Side-chain recognition between a minibinder and a thioredoxin family protein

The target is a thioredoxin family protein from Thermoanaerobacterium, possibly a single domain of it: MDLKQLFYNGVSFSEFVKSENNEITERLKSRYDNIALDGTAVNFKNKVRYVLAFAENWCPDCQVSVPIMAKLCDVAKIDFKILKREGHEEEMKPFYEDGKAKIPTFAFLDDSFNVVGTWIERPKVIKELVAKGDNSYRRGYVNGEYDKDIVNELLEIMSR

The starting design is an 85-residue minibinder: MSKENREMYDYFMEVKEELEKSFEKLIKGKTSKRALELKKDFEVDMTFLSDVIDALKTQAGELIKEMAEEYAEVMIGLLEALKKE

The site centres on the target's Trp58, Cys59 and Pro60, which offer a largely nonpolar surface. Around them lie charged target residues, including Arg27, Glu56, Arg85, Glu86, Lys100, Arg122, Arg138 and Arg139. The binder meets this site with its second and third helices and the loop between them.

All structures and effects described here are computational predictions, not measurements. Each step makes substitutions in the binder and is compared with the working design, the best sequence up to that point.

The first step, Phe48Leu with Glu70Ala, is predicted to destabilize the complex greatly. In the starting design, Phe48 on helix 2 rests against target Pro60 and Val142, and Glu70 on helix 3 forms a salt bridge with target Arg122. Leucine offers less surface and alanine no charge, but the variant cannot be placed reliably, so its contacts are unknown.

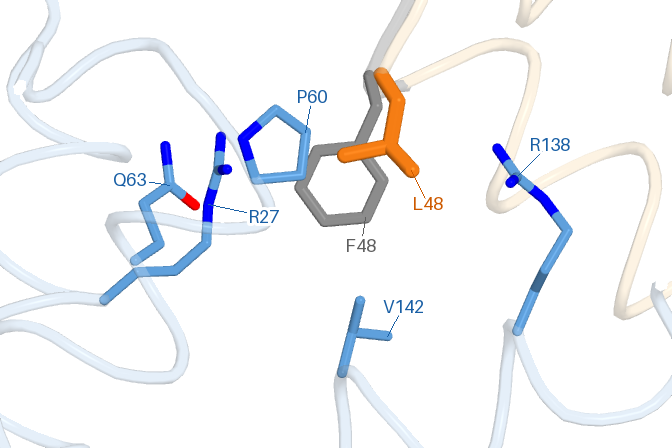
Phe48Leu, laid onto the earlier pose near target Pro60 and Val142, with the old side chain gray, the new one orange and target residues blue. In every panel, a dashed line is a polar contact in that particular model; the description keeps to bonds found in a majority of the models.

Glu37Ser with Val74Gln underperforms in silico. On helix 2, the salt bridge from position 37 to target Arg139 becomes a hydrogen bond. On helix 3, Gln74 lies against target Asn135 and Arg138, as valine does. Either the lost charge pair or the more polar side chain at 74 could be responsible.

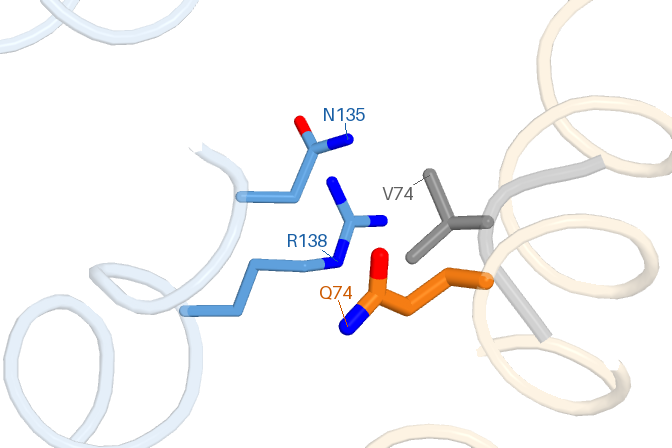
Val74Gln beside target Asn135 and Arg138.

With Asp41Tyr and Gln59Ile, the modelled interaction gets much weaker. Asp41 ordinarily pairs with target Arg139, while Gln59, in the binder's loop, hydrogen-bonds to target Glu56 and touches Trp58 and Glu86. Tyrosine lacks the charge and isoleucine the hydrogen-bonding group, though no dependable model of the complex emerges to show what matters.

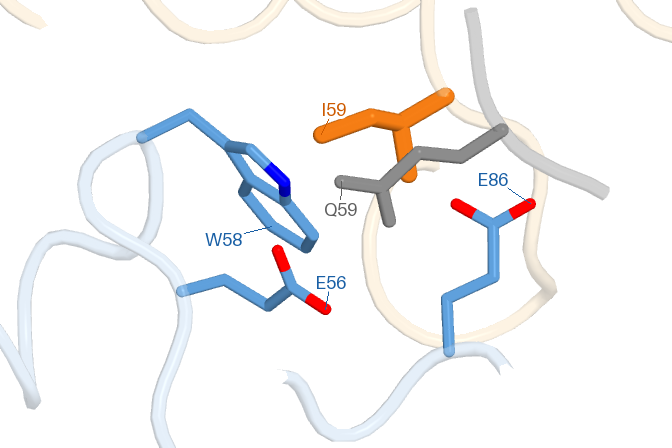
Gln59Ile with target Glu56, Trp58 and Glu86.

Phe48Leu with Ile64Arg underperforms by a wide margin. Leu48 still reaches target Pro60 and Val142. Arg64, on helix 3, stays against target Trp58 and adds a salt bridge to Glu86, but the binder's Gln59 loses its hydrogen bond to target Glu56. A new charge pair evidently need not compensate for disturbance around it.

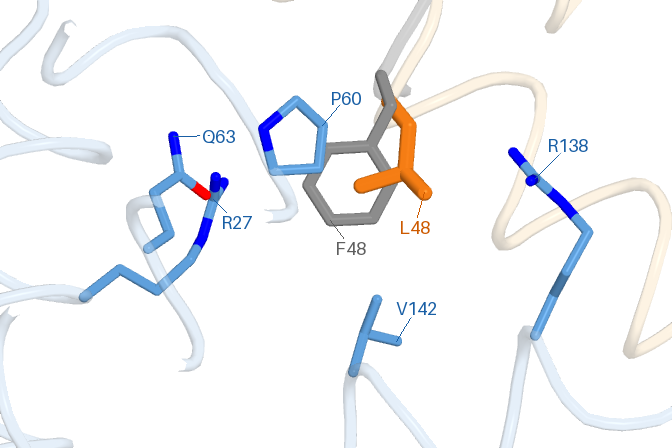
Phe48Leu among target Arg27, Pro60, Gln63, Arg138 and Val142.

Pairing Asp41Asn with Glu66Gln is predicted to destabilize the complex severely. Both substitutions turn an acid into its neutral amide. Asn41 holds target Arg139 by a hydrogen bond in place of a salt bridge, and Gln66 on helix 3 only grazes its former partner, target Lys100. Removing two charge pairs together may be the cost.

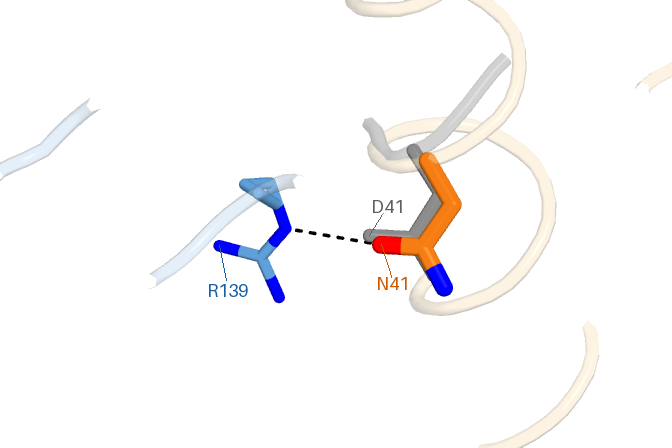
Asp41Asn beside target Arg139.

The modelled interaction weakens sharply with Asp51Ser and Glu70Ala. Position 51, on helix 2, trades a salt bridge with target Arg27 for a hydrogen bond to the backbone of target Trp58. Ala70 gives up target Arg122 and finds no lasting partner. Again two acids disappear at once, and their contributions cannot be separated. The starting sequence is still the working design.

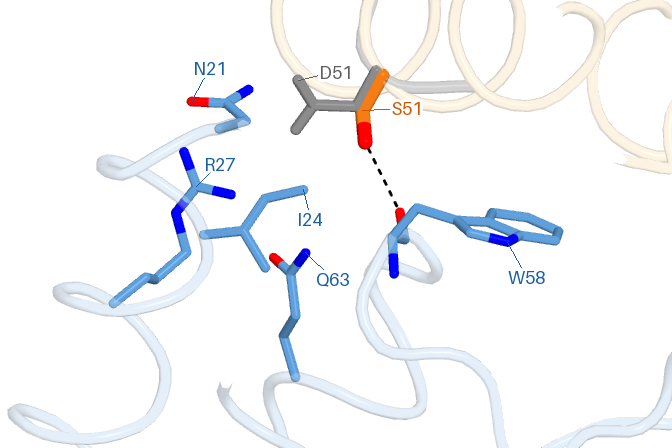
Asp51Ser with target Ile24, Arg27 and Trp58.

Val52Met with Leu63Tyr is predicted to stabilize the complex. Valine at 52 on helix 2 touches only target Trp58, whereas the longer methionine also reaches Pro60. Leucine at 63 on helix 3 meets only target Arg85, whereas the tyrosine ring adds Trp58 and Ile103. Broader nonpolar contact probably explains the gain, which comes even though the binder's Glu66 loses its salt bridge to target Lys100. Both substitutions enter the working design.

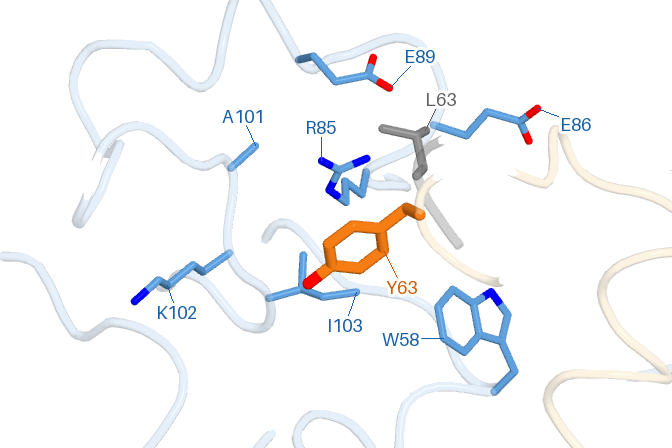
Leu63Tyr among target Trp58, Arg85 and Ile103.

Glu37Trp with Asp41Gln greatly underperforms the new working design in silico. Both salt bridges to target Arg139 vanish: Trp37 scarcely reaches it, and Gln41 lies against it and hydrogen-bonds to its backbone. The binder's Val44 also loses touch with this arginine. Glu66 regains target Lys100, but that apparently cannot offset the losses.

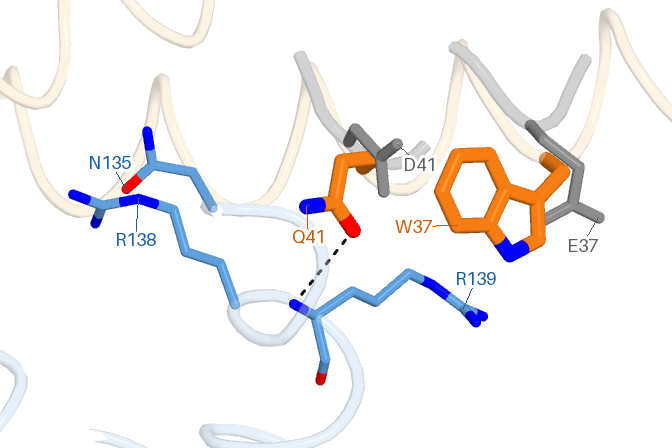
Glu37Trp and Asp41Gln near target Asn135, Arg138 and Arg139.

Asp41Asn with Phe48Gln leaves the modelled interaction about unchanged. Asn41 hydrogen-bonds to target Arg139, and the salt bridge from Glu37 to that arginine also lapses. Gln48 keeps target Pro60 but not Val142. Meanwhile the binder's Val44 picks up Val142 and its Met67 picks up Pro60, which may compensate. Neither the charge at 41 nor the ring at 48 seems indispensable here, though the variant is not adopted.

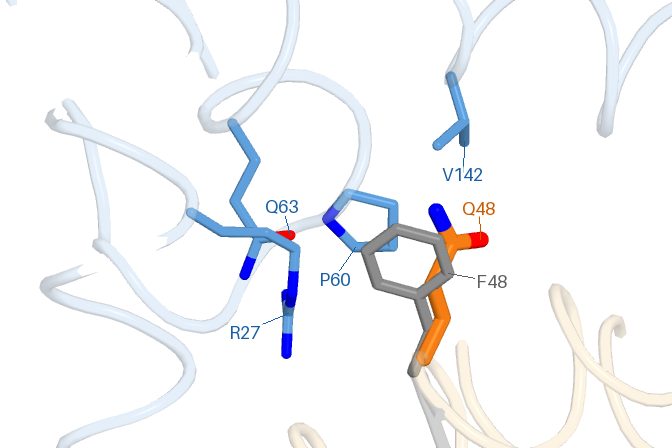
Phe48Gln with target Arg27, Pro60, Gln63 and Val142.

Glu37Lys with Met52Ala performs about as well as the working design, which stays as it is. Lys37 brings a positive charge near target Arg139, and Ala52 retains target Trp58 but loses Pro60. The binder's Glu70 gains a salt bridge to target Arg138, while Met67 and Tyr71 each lose a contact. These changes do not readily explain the even result. The tolerance of alanine hints that Tyr63 matters more than Met52.

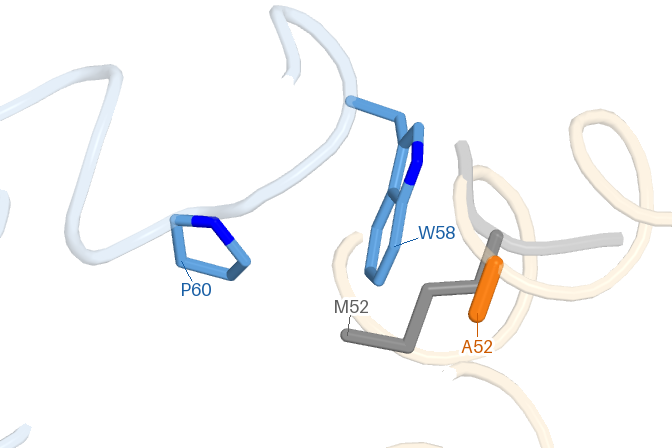
Met52Ala beside target Trp58 and Pro60.

A large predicted destabilization follows Ile64Phe with Tyr71His. Tyr71, on helix 3, lies across target Pro60 and Arg138, but histidine keeps only a hydrogen bond to the arginine. Phe64 still touches target Trp58, yet the binder's Tyr63 loses that tryptophan, and its Ala60 loses a backbone hydrogen bond to target Glu86. The bulkier residue at 64 may crowd its neighbours while the smaller ring at 71 leaves Pro60 less covered.

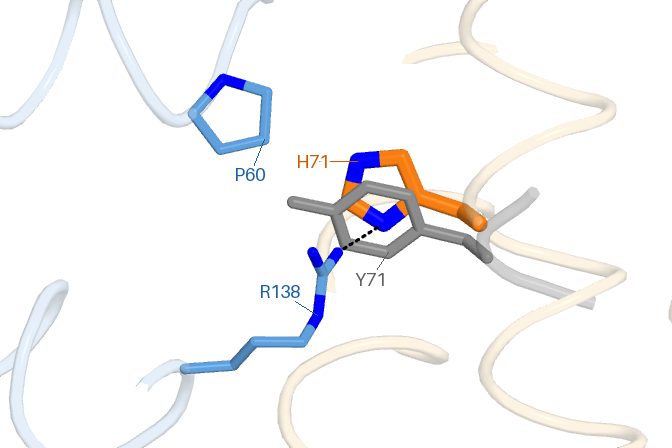
Tyr71His beside target Pro60 and Arg138.

Tyr63Ile with Ile64Ser underperforms in silico. Ile63 meets the same target residues as tyrosine, namely Trp58, Arg85 and Ile103, and Ser64 remains against Trp58. The partners alone therefore do not explain the decline. Smaller side chains, one of them polar, may simply bury less of the tryptophan.

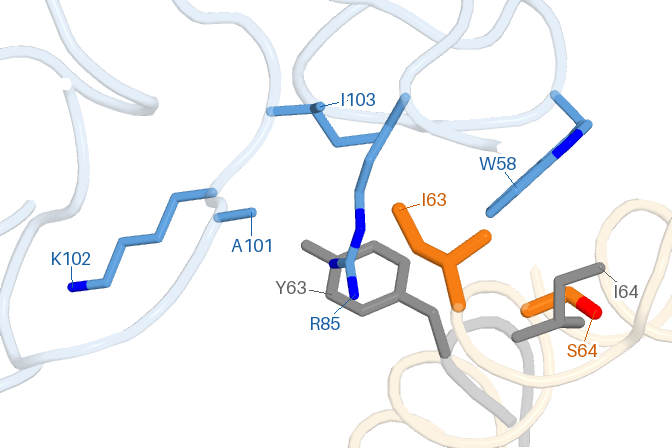
Tyr63Ile and Ile64Ser with target Trp58, Arg85 and Ile103.

With Asp45Ile and Phe48Leu, the modelled interaction gets weaker. Position 45, on helix 2, surrenders its salt bridge to target Arg138 for a glancing contact with Val142. Leu48 keeps target Pro60 and Val142, while the binder's Glu37 and Lys40 disengage from target Arg139. Every variant with Leu48 has fared poorly, but always with a second substitution, and the tolerance of glutamine argues against size alone as the cause.

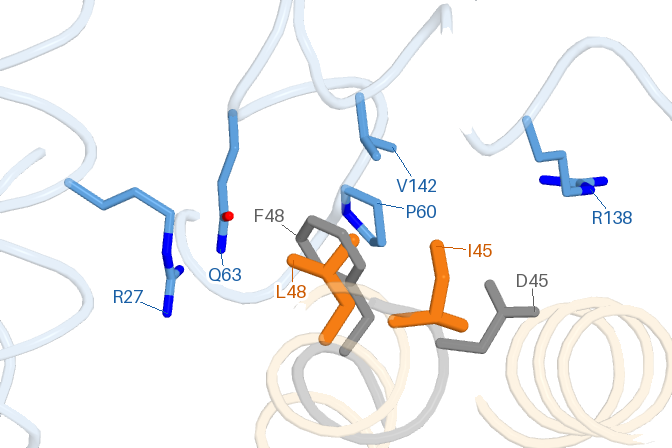
Asp45Ile and Phe48Leu near target Pro60, Arg138 and Val142.

Tyr63Trp with Tyr71Trp is predicted to destabilize the complex. Trp71 preserves the contacts with target Pro60 and Arg138. Trp63 keeps target Arg85 and hydrogen-bonds to Glu89, but leaves Trp58 and Ile103. The binder's Gln59 also loses target Glu56 and Glu86. The larger ring at 63 seems to fit poorly where tyrosine sits.

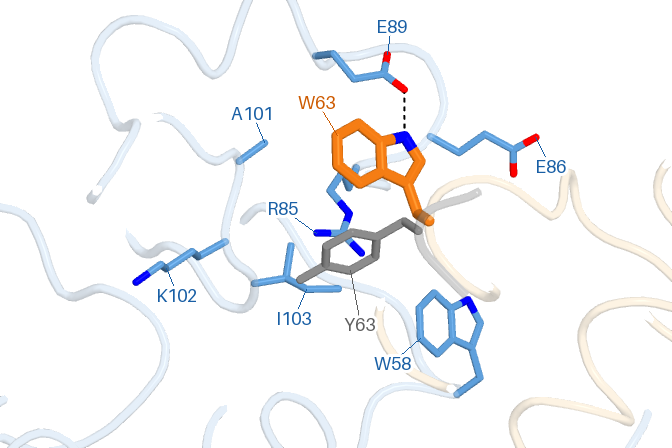
Tyr63Trp among target Trp58, Arg85, Glu89 and Ile103.

Glu37Ile with Asp51Ser underperforms the working design in silico. Ile37 has no persistent partner, although the binder's Asp45 now pairs with target Arg139. Ser51 touches target Ile24 and Trp58 and bonds to the latter's backbone, but gives up aspartate's salt bridge to Arg27 and hydrogen bond to Gln63. Serine may be too small to replace what it removes.

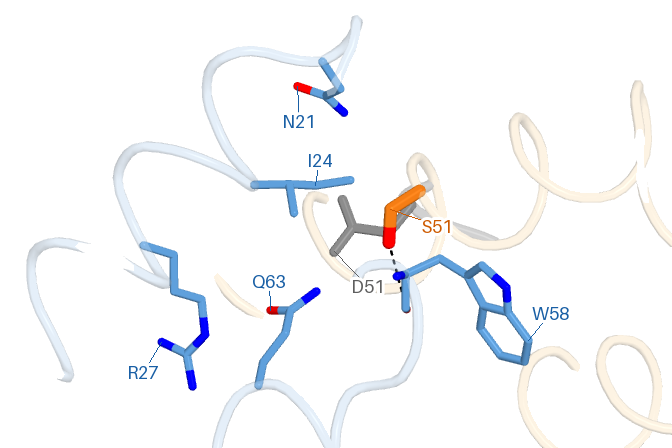
Asp51Ser with target Ile24, Arg27, Trp58 and Gln63.

The modelled interaction gets stronger with Asp51Phe and Asp54Glu. Phe51 also forfeits the salt bridge to target Arg27, but its ring lies against target Glu23, Ile24, Arg27 and Trp58. Glu54, further along helix 2, keeps the hydrogen bond to target Asn21 and fits more closely against it. The binder's Phe48 additionally reaches target Arg27 and Gln63, and Met67 reaches Pro60. Position 51 appears to profit from filling space, although the credit is shared with Glu54. Both substitutions join the working design.

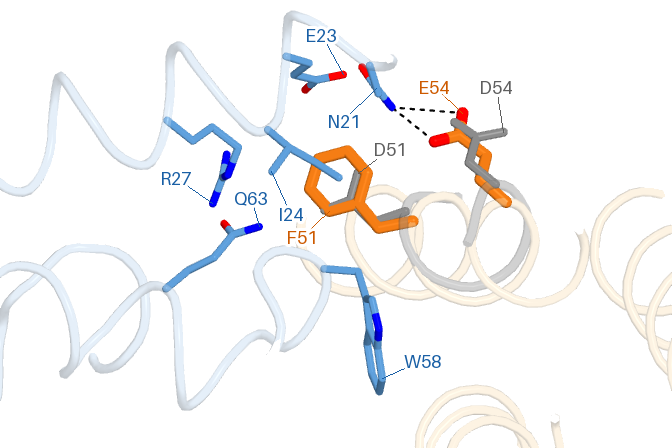
Asp51Phe and Asp54Glu with target Asn21, Glu23, Ile24, Arg27 and Trp58.

Glu62Asp with Met67Gln, both on helix 3, has no appreciable predicted effect and is not retained. Neither acid at 62 engages the target consistently. Methionine at 67 covers target Trp58, Cys59 and Pro60, whereas glutamine keeps only Trp58. The contacts do not explain why this loss costs so little.

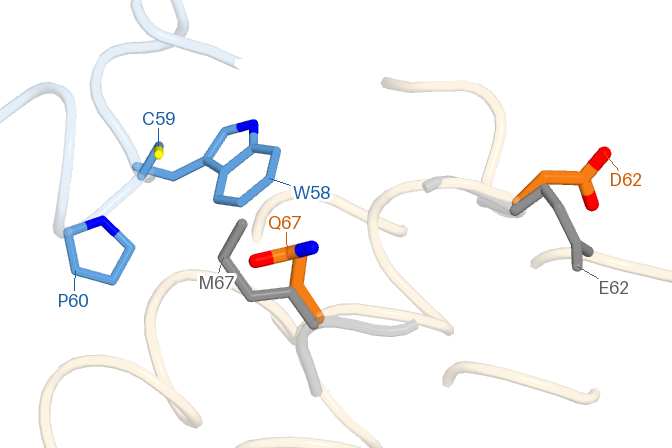
Glu62Asp and Met67Gln with target Trp58, Cys59 and Pro60.

The best design overall carries Asp51Phe, Val52Met, Asp54Glu and Leu63Tyr. It far outperforms the starting design in silico, and its interface is predicted with confidence.

Its sequence is: MSKENREMYDYFMEVKEELEKSFEKLIKGKTSKRALELKKDFEVDMTFLSFMIEALKTQAGEYIKEMAEEYAEVMIGLLEALKKE

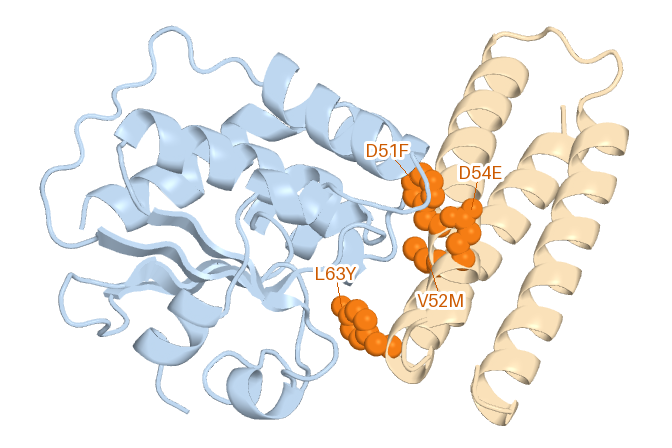
The whole final complex, with the target pale blue, the binder pale orange and the side chains that differ from the start as orange spheres.

The predictions favor a binder that encloses target Trp58 and Pro60 with well-fitted, largely nonpolar side chains. Phenylalanine at binder position 51 links Trp58 to the target helix bearing Ile24 and Arg27, and tyrosine at 63 links it to Arg85 and Ile103. Ile64 lies against Trp58, and Tyr71 against Pro60 and Arg138. Phe48, Met52 and Met67 complete the cover but appear more tolerant, accepting glutamine, alanine and glutamine respectively in the pairs tried.

Around this centre, the predictions favor polar partners: Glu54 for target Asn21, Gln59 for target Glu56, and acids at 37, 41 and 45 facing target Arg138 and Arg139. The charge at 37 or 41 can sometimes be spared, but no variant that removes one improves. Glu70 is also worth keeping, since both variants lacking it fare far worse, although it is not a steady contact in the best design.

The predictions disfavor serine at 51, leucine at 48, bulky uncharged residues at 37, the tested replacements for Tyr63, Ile64 and Tyr71, and changes that break Gln59's hydrogen bond to target Glu56. Because substitutions always come in pairs, each of these preferences remains an inference.